# Fitting a nanobody to a PemK-like protein: a worked example

Target, a PemK-like protein from a Vulcanimicrobiota bacterium (possibly one domain of it): MTPGSIVVVDWRDALPESGEPSKQRPAVVVGRGDLFHGDFGYLLVVPLTGDAAMCIAEASVEVPPTRENYCSKRCYALSWNVQSVPKRRVRATEARVTAAELKAIRDQIARLVER

Starting binder, a nanobody of 121 residues: EVQLVESGGGLVQAGGSLRLSCAASGRTDSISNMGWFRQAPGKERTFVARIILSNGETYYADSVKGRFTISRDNAKNTVYLQMNSLKPEDTAIYYCAALNYDPDNFGYIYWGQGTQVTVSS

Computed backbone of the complex, before any changes:
Amino acid sequence: MTPGSIVVVDWRDALPESGEPSKQRPAVVVGRGDLFHGDFGYLLVVPLTGDAAMCIAEASVEVPPTRENYCSKRCYALSWNVQSVPKRRVRATEARVTAAELKAIRDQIARLVER
Amino acid sequence: EVQLVESGGGLVQAGGSLRLSCAASGRTDSISNMGWFRQAPGKERTFVARIILSNGETYYADSVKGRFTISRDNAKNTVYLQMNSLKPEDTAIYYCAALNYDPDNFGYIYWGQGTQVTVSS
């Protein structure tokens, strides 16, 4: 799983003993590959949603359907909702956002922390 | 659960044609895309074609544009890959995939078992 990959994240703690079904949602890997690699057990990701009401100007990126992303409708990468997730909750896919979309998401995250 | 059954693979001479079929069964109501991937010996699985089931939009790898056509029959939950002007480099195991990546109803990728396509010169 590399920066720009779309992954499936289990956002609930679906422990077997809990009996709760998994709630699985797509996200974009945005963490630097040189920092989030090897034995480090976490990824830095941004959720994807179809809900435009969750967007914040300059903190969300439109992701229309492309050859590589496997979406069938317009989606939004929620840069404002960047978070670390344990790799054990993450399942790889073959889908990716474009390089331009990844750059836009990362630029938004950098601005969110005021330099 | 979604089950995928591929058919139509085989041996063909360069310049020939094959048509692959993939029938989906089970919980098919949430599938938003279907497509084809291929894996040559010693290589990673690569994208070939996909179709958005709701509107018929298609996407192709550059290496197959103009030669391959993906199409659908939604009433039968089936997609087809018409492969024309086949080349030896098209030799691979072809996998059908059912994709549900819409964020509001995201599901899993479902894979078929694969069908061998061999193109000889």

Residues are numbered sequentially along each chain as shown, not by an antibody scheme. No laboratory test stands behind this account: structures and binding effects alike are a model's predictions.

## The site

PemK-family proteins are best known as toxins of bacterial toxin–antitoxin systems. The site considered here combines strands and loops of the target. The strands supply Ile6, Val8, Gln24, Arg25, Pro26, Leu48, Thr49, Cys75 and Arg91, a mixture of nonpolar surface and positive charge. The loops supply Gly50, the run from Pro65 to Ser72, and Thr93 to Ala95. Among them are an exposed aromatic ring, Tyr70, and two acids, Glu68 and Glu94.

A nanobody usually binds through three loops, CDR1, CDR2 and CDR3. The starting binder had no reliably predicted placement on the target, so its contacts could not be described. Each step below was tried on the working design, the best found up to that point.

## Asn33Gln/Tyr101Arg

This step changed Asn33 in CDR1 and Tyr101 in CDR3. With no dependable starting pose, neither old residue could be assigned a contact. The variant scored far above the starting binder and became the working design. In its predicted pose, the Gln33 side chain hydrogen-bonded to the backbone of target Tyr70 and rested against Ser72, while Arg101 lay on Tyr70 and formed a salt bridge with Glu94. Glutamine is longer than asparagine, which may have helped it reach the Tyr70 backbone.

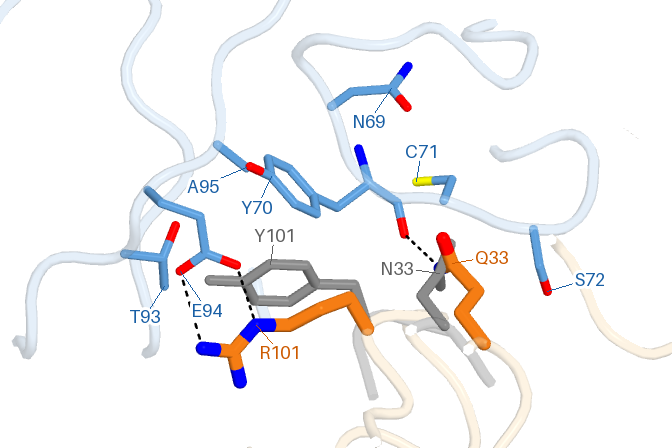
Asn33Gln/Tyr101Arg near target residues Tyr70, Ser72 and Glu94, with the old side chains gray, the new ones orange and the target's residues blue. In every panel, a dashed line is a polar contact in that particular model; only those that persist from model to model count as bonds in the text.

## Tyr59Arg/Leu99Tyr/Asp104Tyr/Tyr108His

Here one CDR2 residue and three CDR3 residues changed together. Tyr59 had lain against target Thr66 and Arg67, Leu99 had grazed Tyr70, and the Asp104 side chain had hydrogen-bonded to the backbone of Gly50. Tyr108 had no steady contact. The variant scored far below the working design, which was kept, and its pose was too uncertain to yield new contacts. One plausible problem is Tyr59Arg, which would set a positive charge beside the target's own Arg67.

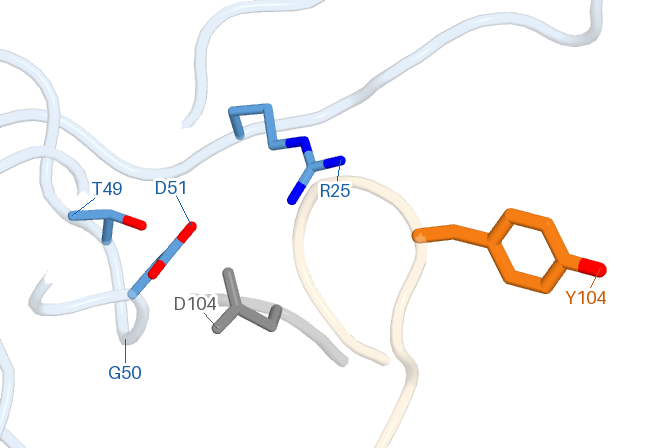
Asp104Tyr near target residues Arg25, Thr49 and Gly50, with the variant laid onto the earlier design's pose.

## Asp104Glu/Phe106Arg

Both substitutions fell in CDR3. Asp104 made the hydrogen bond to the Gly50 backbone, and Phe106 covered target Val8 and Pro26. The variant is expected to be a far weaker binder, so the working design stood. No trustworthy pose emerged. Since Asp104Glu preserved the negative charge, the more drastic change was Phe106Arg, which probably exchanged a good nonpolar fit for a charge with poor company.

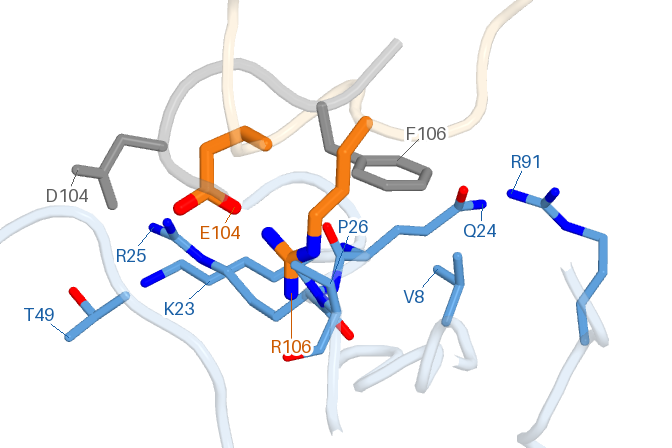
Asp104Glu/Phe106Arg near target residues Val8, Arg25 and Pro26, with the variant laid onto the earlier design's pose.

## Ser32Asn/Gln33Asn/Arg101Phe/Pro103Ile

This step altered two neighbors in CDR1 and two residues in CDR3. Ser32 made only slight contact with target Ser72. Gln33 held the Tyr70 backbone, Arg101 paired with Glu94, and Pro103 nestled against Pro26, Leu48, Thr49 and Cys75. The result scored far below the working design and was dropped, with no dependable pose to examine. Restoring the shorter asparagine at position 33 may have given up the hydrogen bond to Tyr70, though the other three changes confound that reading.

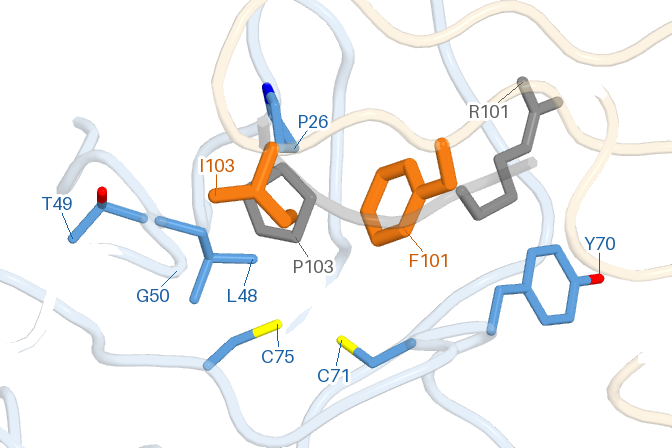
Arg101Phe/Pro103Ile near target residues Pro26, Leu48, Tyr70 and Cys75.

## Arg101Tyr/Pro103Val/Tyr108Gln/Ile109Val

All four substitutions were in CDR3, and the first restored the starting residue. Arg101 and Pro103 had the contacts just described, Ile109 lightly touched target Glu94, and Tyr108 had no steady partner. Again the variant scored far below the working design, which remained in place. The model offered no firm pose, and the old contacts do not show which change did the damage.

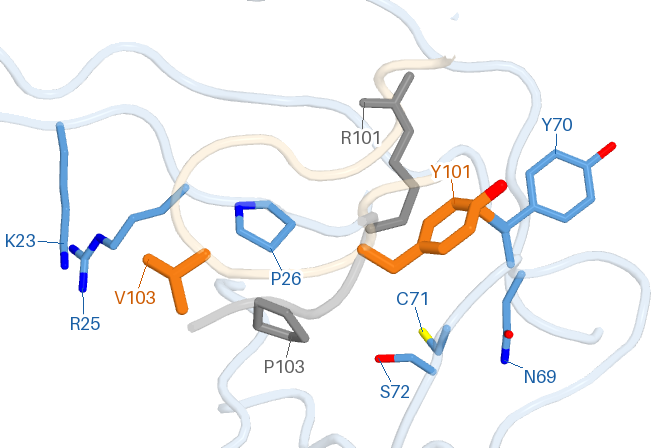
Arg101Tyr/Pro103Val near target residues Pro26, Tyr70 and Ser72.

## Ser32Asp/Glu57Gln

The first substitution lay in CDR1, where Ser32 only brushed target Ser72. The second lay in CDR2, where Glu57 had no steady contact. The pair scored above the working design and replaced it. Asp32 now hydrogen-bonded to Ser72 and rested against it, while Gln57 still touched nothing steadily. Elsewhere, binder Asp102 gave up its hydrogen bonds to Ser72 and formed a salt bridge with Lys73, and Gln33 no longer lay against Ser72. Aspartate's longer, charged side chain probably engages Ser72 better than serine did, but the share owed to Glu57Gln is unknown.

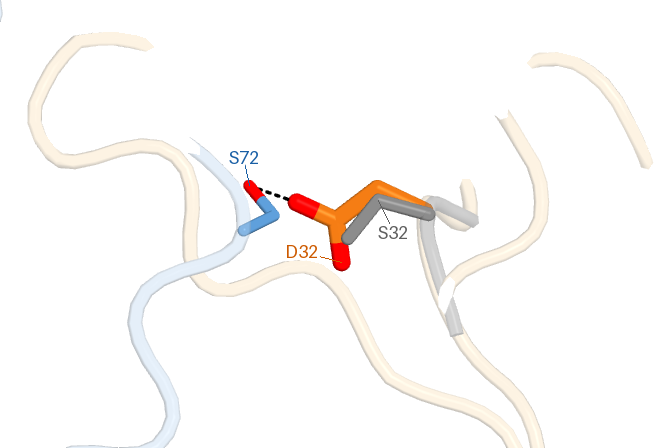
Ser32Asp near target residue Ser72.

## Arg50Phe/Tyr59Leu/Arg101His/Pro103Asp

This step replaced two CDR2 and two CDR3 residues. The Arg50 side chain hydrogen-bonded to the backbone of target Thr66 and Arg67 and lay on Tyr70. Tyr59 covered Thr66 and Arg67, Arg101 paired with Glu94, and Pro103 sat against Pro26, Thr49 and Cys75. The variant is expected to bind far more weakly, and the working design was retained. Its pose could not be trusted. Pro103Asp, for one, would put a charge against a largely nonpolar patch.

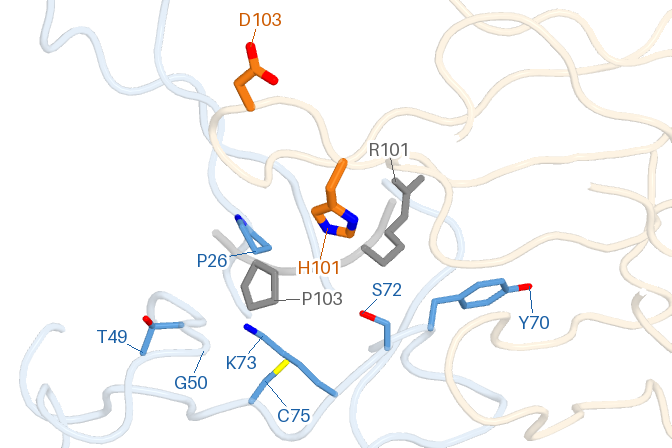
Arg101His/Pro103Asp near target residues Pro26, Thr49, Tyr70 and Cys75, with the variant laid onto the earlier design's pose.

## Gln57Glu/Arg101Tyr/Pro103Ile/Ile109Val

Two of these substitutions, Gln57Glu in CDR2 and Arg101Tyr in CDR3, restored starting residues. Gln57 had no steady contact, Arg101 paired with target Glu94, Pro103 met Pro26, Thr49 and Cys75, and Ile109 skimmed Glu94. The combination scored far below the working design and was not carried forward. Without a reliable pose, the loss cannot be assigned to any one change.

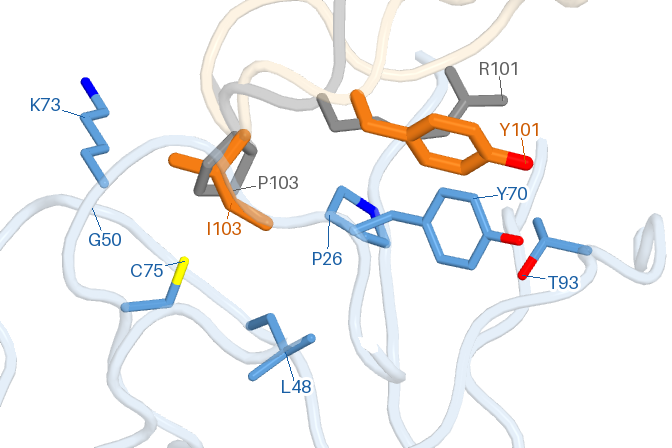
Arg101Tyr/Pro103Ile near target residues Pro26, Tyr70 and Cys75.

## Ser54Glu/Pro103Met

Ser54, in CDR2, had no steady contact with the target, whereas Pro103, in CDR3, lay against Pro26, Thr49 and Cys75. The double substitution is expected to make a far weaker binder, and the working design stayed as it was. The prediction gave no secure placement, and the contacts do not reveal whether the new acid, the methionine or the pairing was at fault.

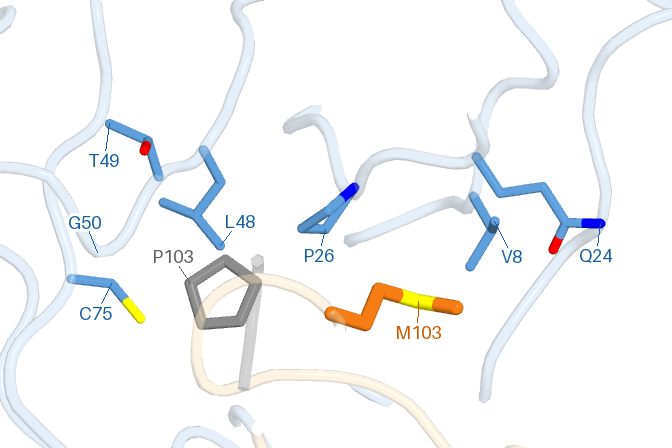
Pro103Met near target residues Pro26, Leu48, Thr49 and Cys75.

## Asp32Ile/Arg50Ile/Tyr59Gln/Pro103Val

These substitutions touched all three loops. Asp32 hydrogen-bonded to target Ser72, Arg50 to the backbone of Thr66 and Arg67, Tyr59 covered those same two residues, and Pro103 met Pro26, Thr49 and Cys75. The variant landed far below the working design, which continued unchanged, and no credible pose was found. Isoleucine at position 50 cannot make arginine's side-chain hydrogen bonds, a likely contributor among four simultaneous changes.

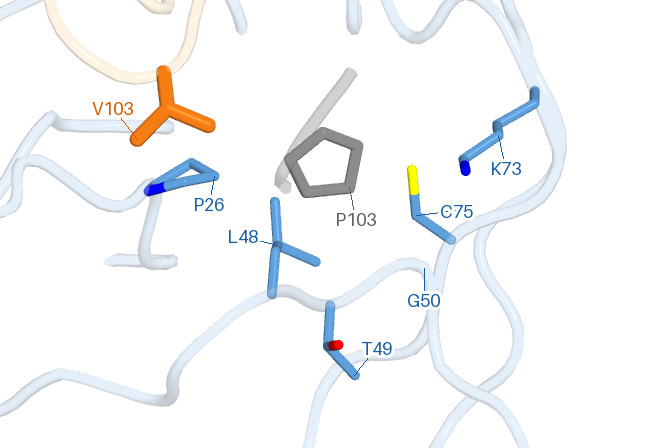
Pro103Val near target residues Pro26, Leu48, Thr49 and Cys75, with the variant laid onto the earlier design's pose.

## Ser54Glu/Arg101Tyr

Ser54 had no steady contact, and Arg101 lay on target Tyr70 while pairing with Glu94. This variant scored far below the working design and was set aside, although its pose could be read. Glu54 still had no steady partner. Tyr101 lay against Tyr70 and Ala95, and binder Phe37 and Leu99 joined it on Tyr70, while Phe106 reached Ile6. In exchange, Pro103 left Pro26 and Asp104 lost a salt bridge with Arg25. Losing that attraction between opposite charges may have outweighed the added contacts.

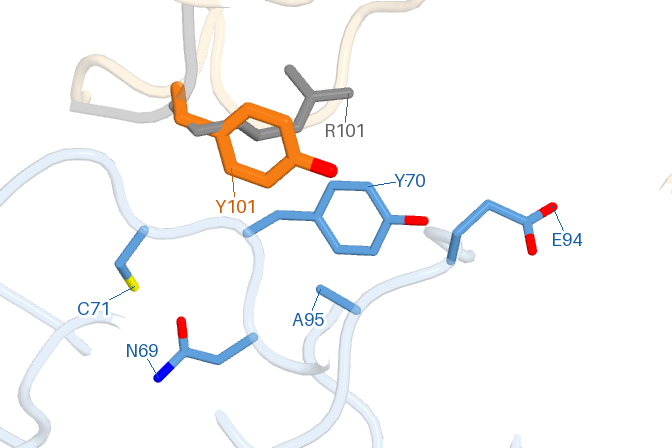
Arg101Tyr near target residues Tyr70, Glu94 and Ala95.

## Asp32Thr/Leu99Phe/Asp102Asn/Ile109Leu

One CDR1 residue and three CDR3 residues changed. Asp32 hydrogen-bonded to target Ser72, Asp102 formed its salt bridge with Lys73, Leu99 made slight contact with Tyr70 and Glu94, and Ile109 touched Glu94 lightly. The outcome was a score far below the working design, which was kept. No pose could be relied on. Phenylalanine may be too bulky for the space leucine occupied at position 99, but nothing isolates that effect.

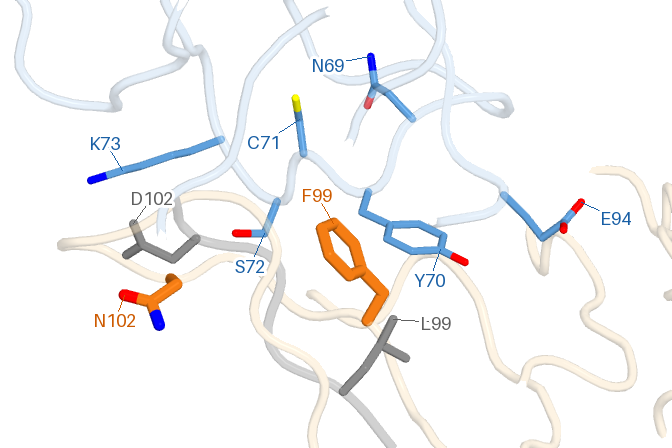
Leu99Phe/Asp102Asn near target residues Tyr70, Lys73 and Glu94.

## Asp102Asn/Asp104Leu

This step removed two negative charges from CDR3. Asp102 was paired with target Lys73, and Asp104 with Arg25. The variant is expected to be a far weaker binder, so the working design held its place. The model could not settle on a pose. Leucine cannot replace aspartate's attraction to Arg25, which probably counted against the change.

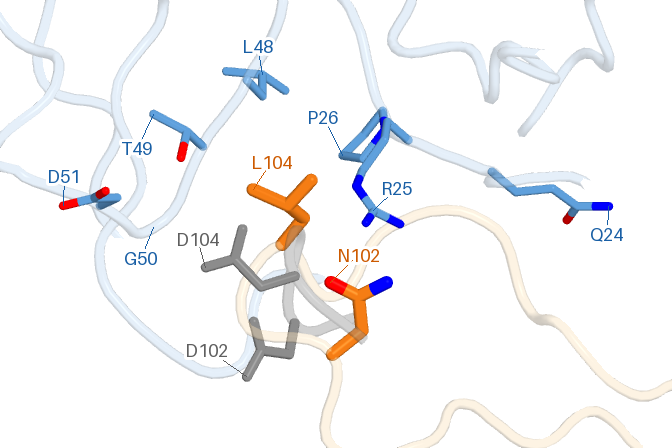
Asp102Asn/Asp104Leu near target residues Arg25, Leu48 and Gly50.

## Ile31Thr/Pro103Val

Ile31, in CDR1, had no steady contact, and Pro103 lay against target Pro26, Thr49 and Cys75. The pair scored far below the working design and was rejected. Yet the predicted contacts looked healthy: Val103 kept all three neighbors, added Leu48, and made a backbone hydrogen bond to Arg25. Thr31 remained without a steady partner. Nothing in these contacts explains the drop, a reminder that a well-filled interface need not score well.

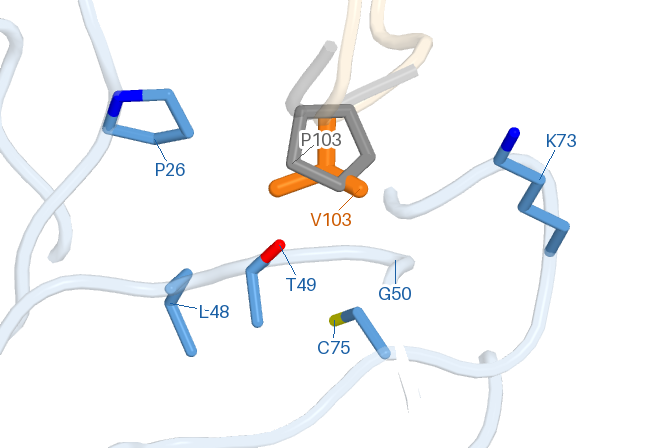
Pro103Val near target residues Pro26, Leu48, Thr49 and Cys75.

## Leu99Met/Arg101Lys

Leu99 made light contact with target Tyr70 and Glu94, and Arg101 lay on Tyr70 while pairing with Glu94. Though both substitutions were conservative, the variant scored far below the working design, which was retained. It had no dependable pose. Lysine keeps the positive charge but lacks arginine's flat, broad end group, so it may cover Tyr70 less well.

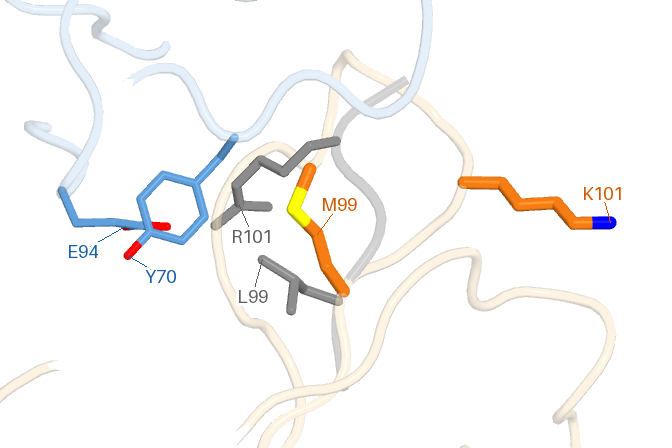
Leu99Met/Arg101Lys near target residues Tyr70 and Glu94, with the variant laid onto the earlier design's pose.

## Asp29Phe/Ile31Thr/Arg101Tyr/Pro103Met

Two CDR1 residues without steady contacts, Asp29 and Ile31, changed alongside Arg101, which paired with target Glu94, and Pro103, which met Pro26, Thr49 and Cys75. This combination scored above the working design and took its place. Tyr101 remained on Tyr70, where Leu99 joined it. Met103 kept the old contacts and added Leu48, and Phe106 gained Ile6 and a backbone hydrogen bond to Arg91. The salt bridges to Glu94 and Lys73 were lost, and the new CDR1 residues touched nothing steadily. Methionine's long, flexible, nonpolar side chain may suit the Pro26–Leu48 patch, but only the combination was tested.

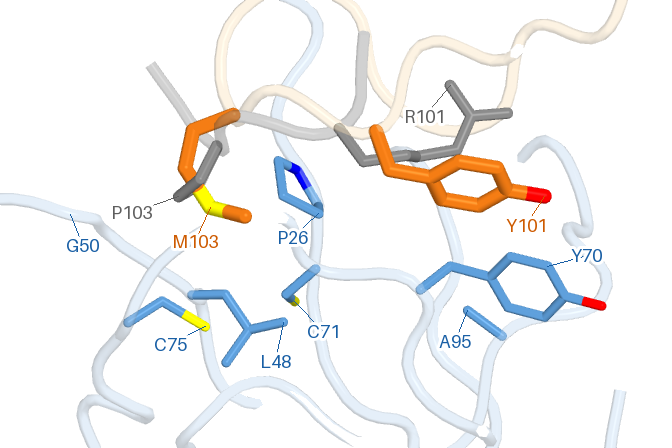
Arg101Tyr/Pro103Met near target residues Pro26, Leu48, Tyr70 and Cys75.

## Tyr59Phe/Gly107Pro

The Tyr59 side chain hydrogen-bonded to the backbone of target Pro65 and covered Thr66 and Arg67, while the backbone of Gly107 hydrogen-bonded to Arg91. The variant scored far below the working design and was discarded. Phe59 still lay against Pro65, Thr66 and Arg67, and Pro107 kept the bond to Arg91 and touched Val8. However, Tyr60 lost its backbone hydrogen bond to Arg67, and Phe106 left Ile6 for Gln24 and Arg91. Phenylalanine lacks tyrosine's hydroxyl, so the lost bond to Pro65 is one probable cost.

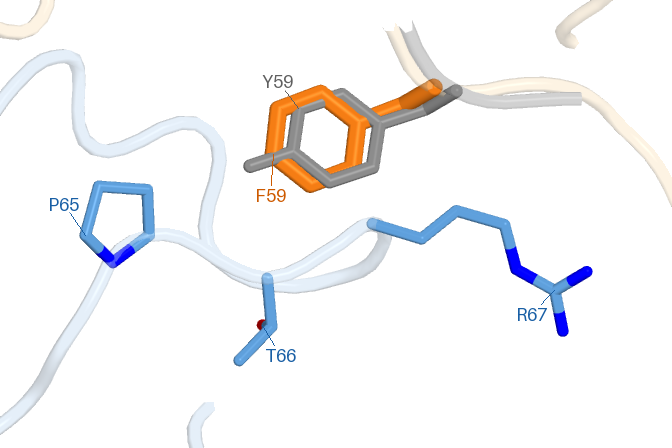
Tyr59Phe near target residues Pro65, Thr66 and Arg67.

## Arg50Val/Asp104Trp

Arg50 hydrogen-bonded to the backbone of target Thr66 and Arg67 and lay against Arg67 and Tyr70. Asp104 formed a salt bridge with Arg25. The double substitution is expected to be a far weaker binder, and the working design was kept. No reliable pose was available. Valine is too short and nonpolar to do arginine's work at position 50, though the loss of Asp104 may have mattered as much.

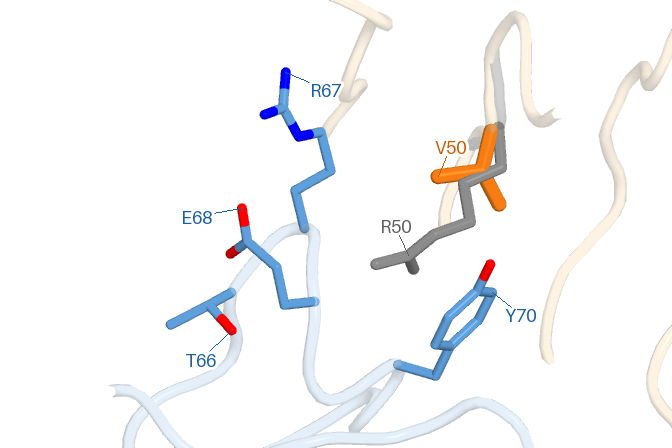
Arg50Val near target residues Thr66, Arg67 and Tyr70.

## The final design

The best design overall was the one formed at the Asp29Phe/Ile31Thr/Arg101Tyr/Pro103Met step. It also carries Ser32Asp, Gln33 and Gln57 from earlier steps, and position 101 has returned to its original tyrosine. It scored far above the starting binder, and its predicted interface is a confident one.

Final design: EVQLVESGGGLVQAGGSLRLSCAASGRTFSTDQMGWFRQAPGKERTFVARIILSNGQTYYADSVKGRFTISRDNAKNTVYLQMNSLKPEDTAIYYCAALNYDMDNFGYIYWGQGTQVTVSS

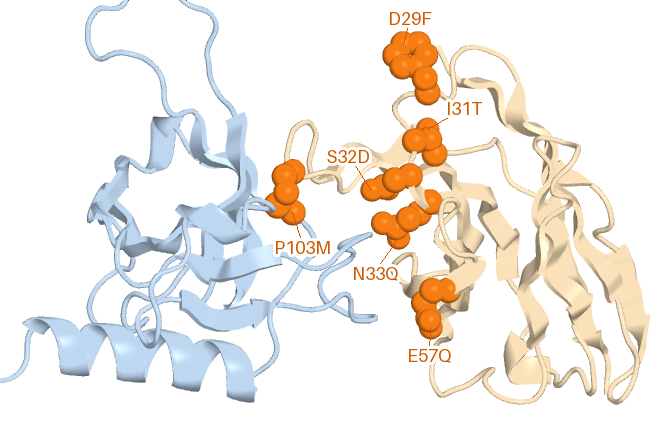
The whole final complex, with the target pale blue, the binder pale orange and the side chains that differ from the start shown as orange spheres.

## What this target wants from a binder

The predictions favor a binder that grips the target's 65–72 loop with polar and aromatic side chains while filling the nearby nonpolar patch from CDR3. On the loop, Arg50 and Tyr59 hold Thr66, Arg67 and the backbone around them. Every replacement tried at either position scored far lower, always in company with other changes. In CDR1, Asp32 and Gln33 suit Ser72 and the Tyr70 backbone.

In CDR3, position 104 favors an acid facing Arg25, and position 106 a large aromatic residue among Ile6, Val8 and Pro26. Leucine is the safest choice at position 99, since tyrosine, phenylalanine and methionine all appeared in losing combinations. Positions 101 and 103 depend on context. Arginine and tyrosine at 101 each featured in a leading design, and tyrosine also in losing ones. Methionine at 103 failed beside Glu54 but succeeded in the final combination, while valine, isoleucine and aspartate never did.

The predictions advise against a positive charge at 59 or 106, a charge at 103, and nonpolar replacements at 50 or 104. These cautions are provisional, because each rests on substitutions made together. A sound next test would change one of these positions at a time.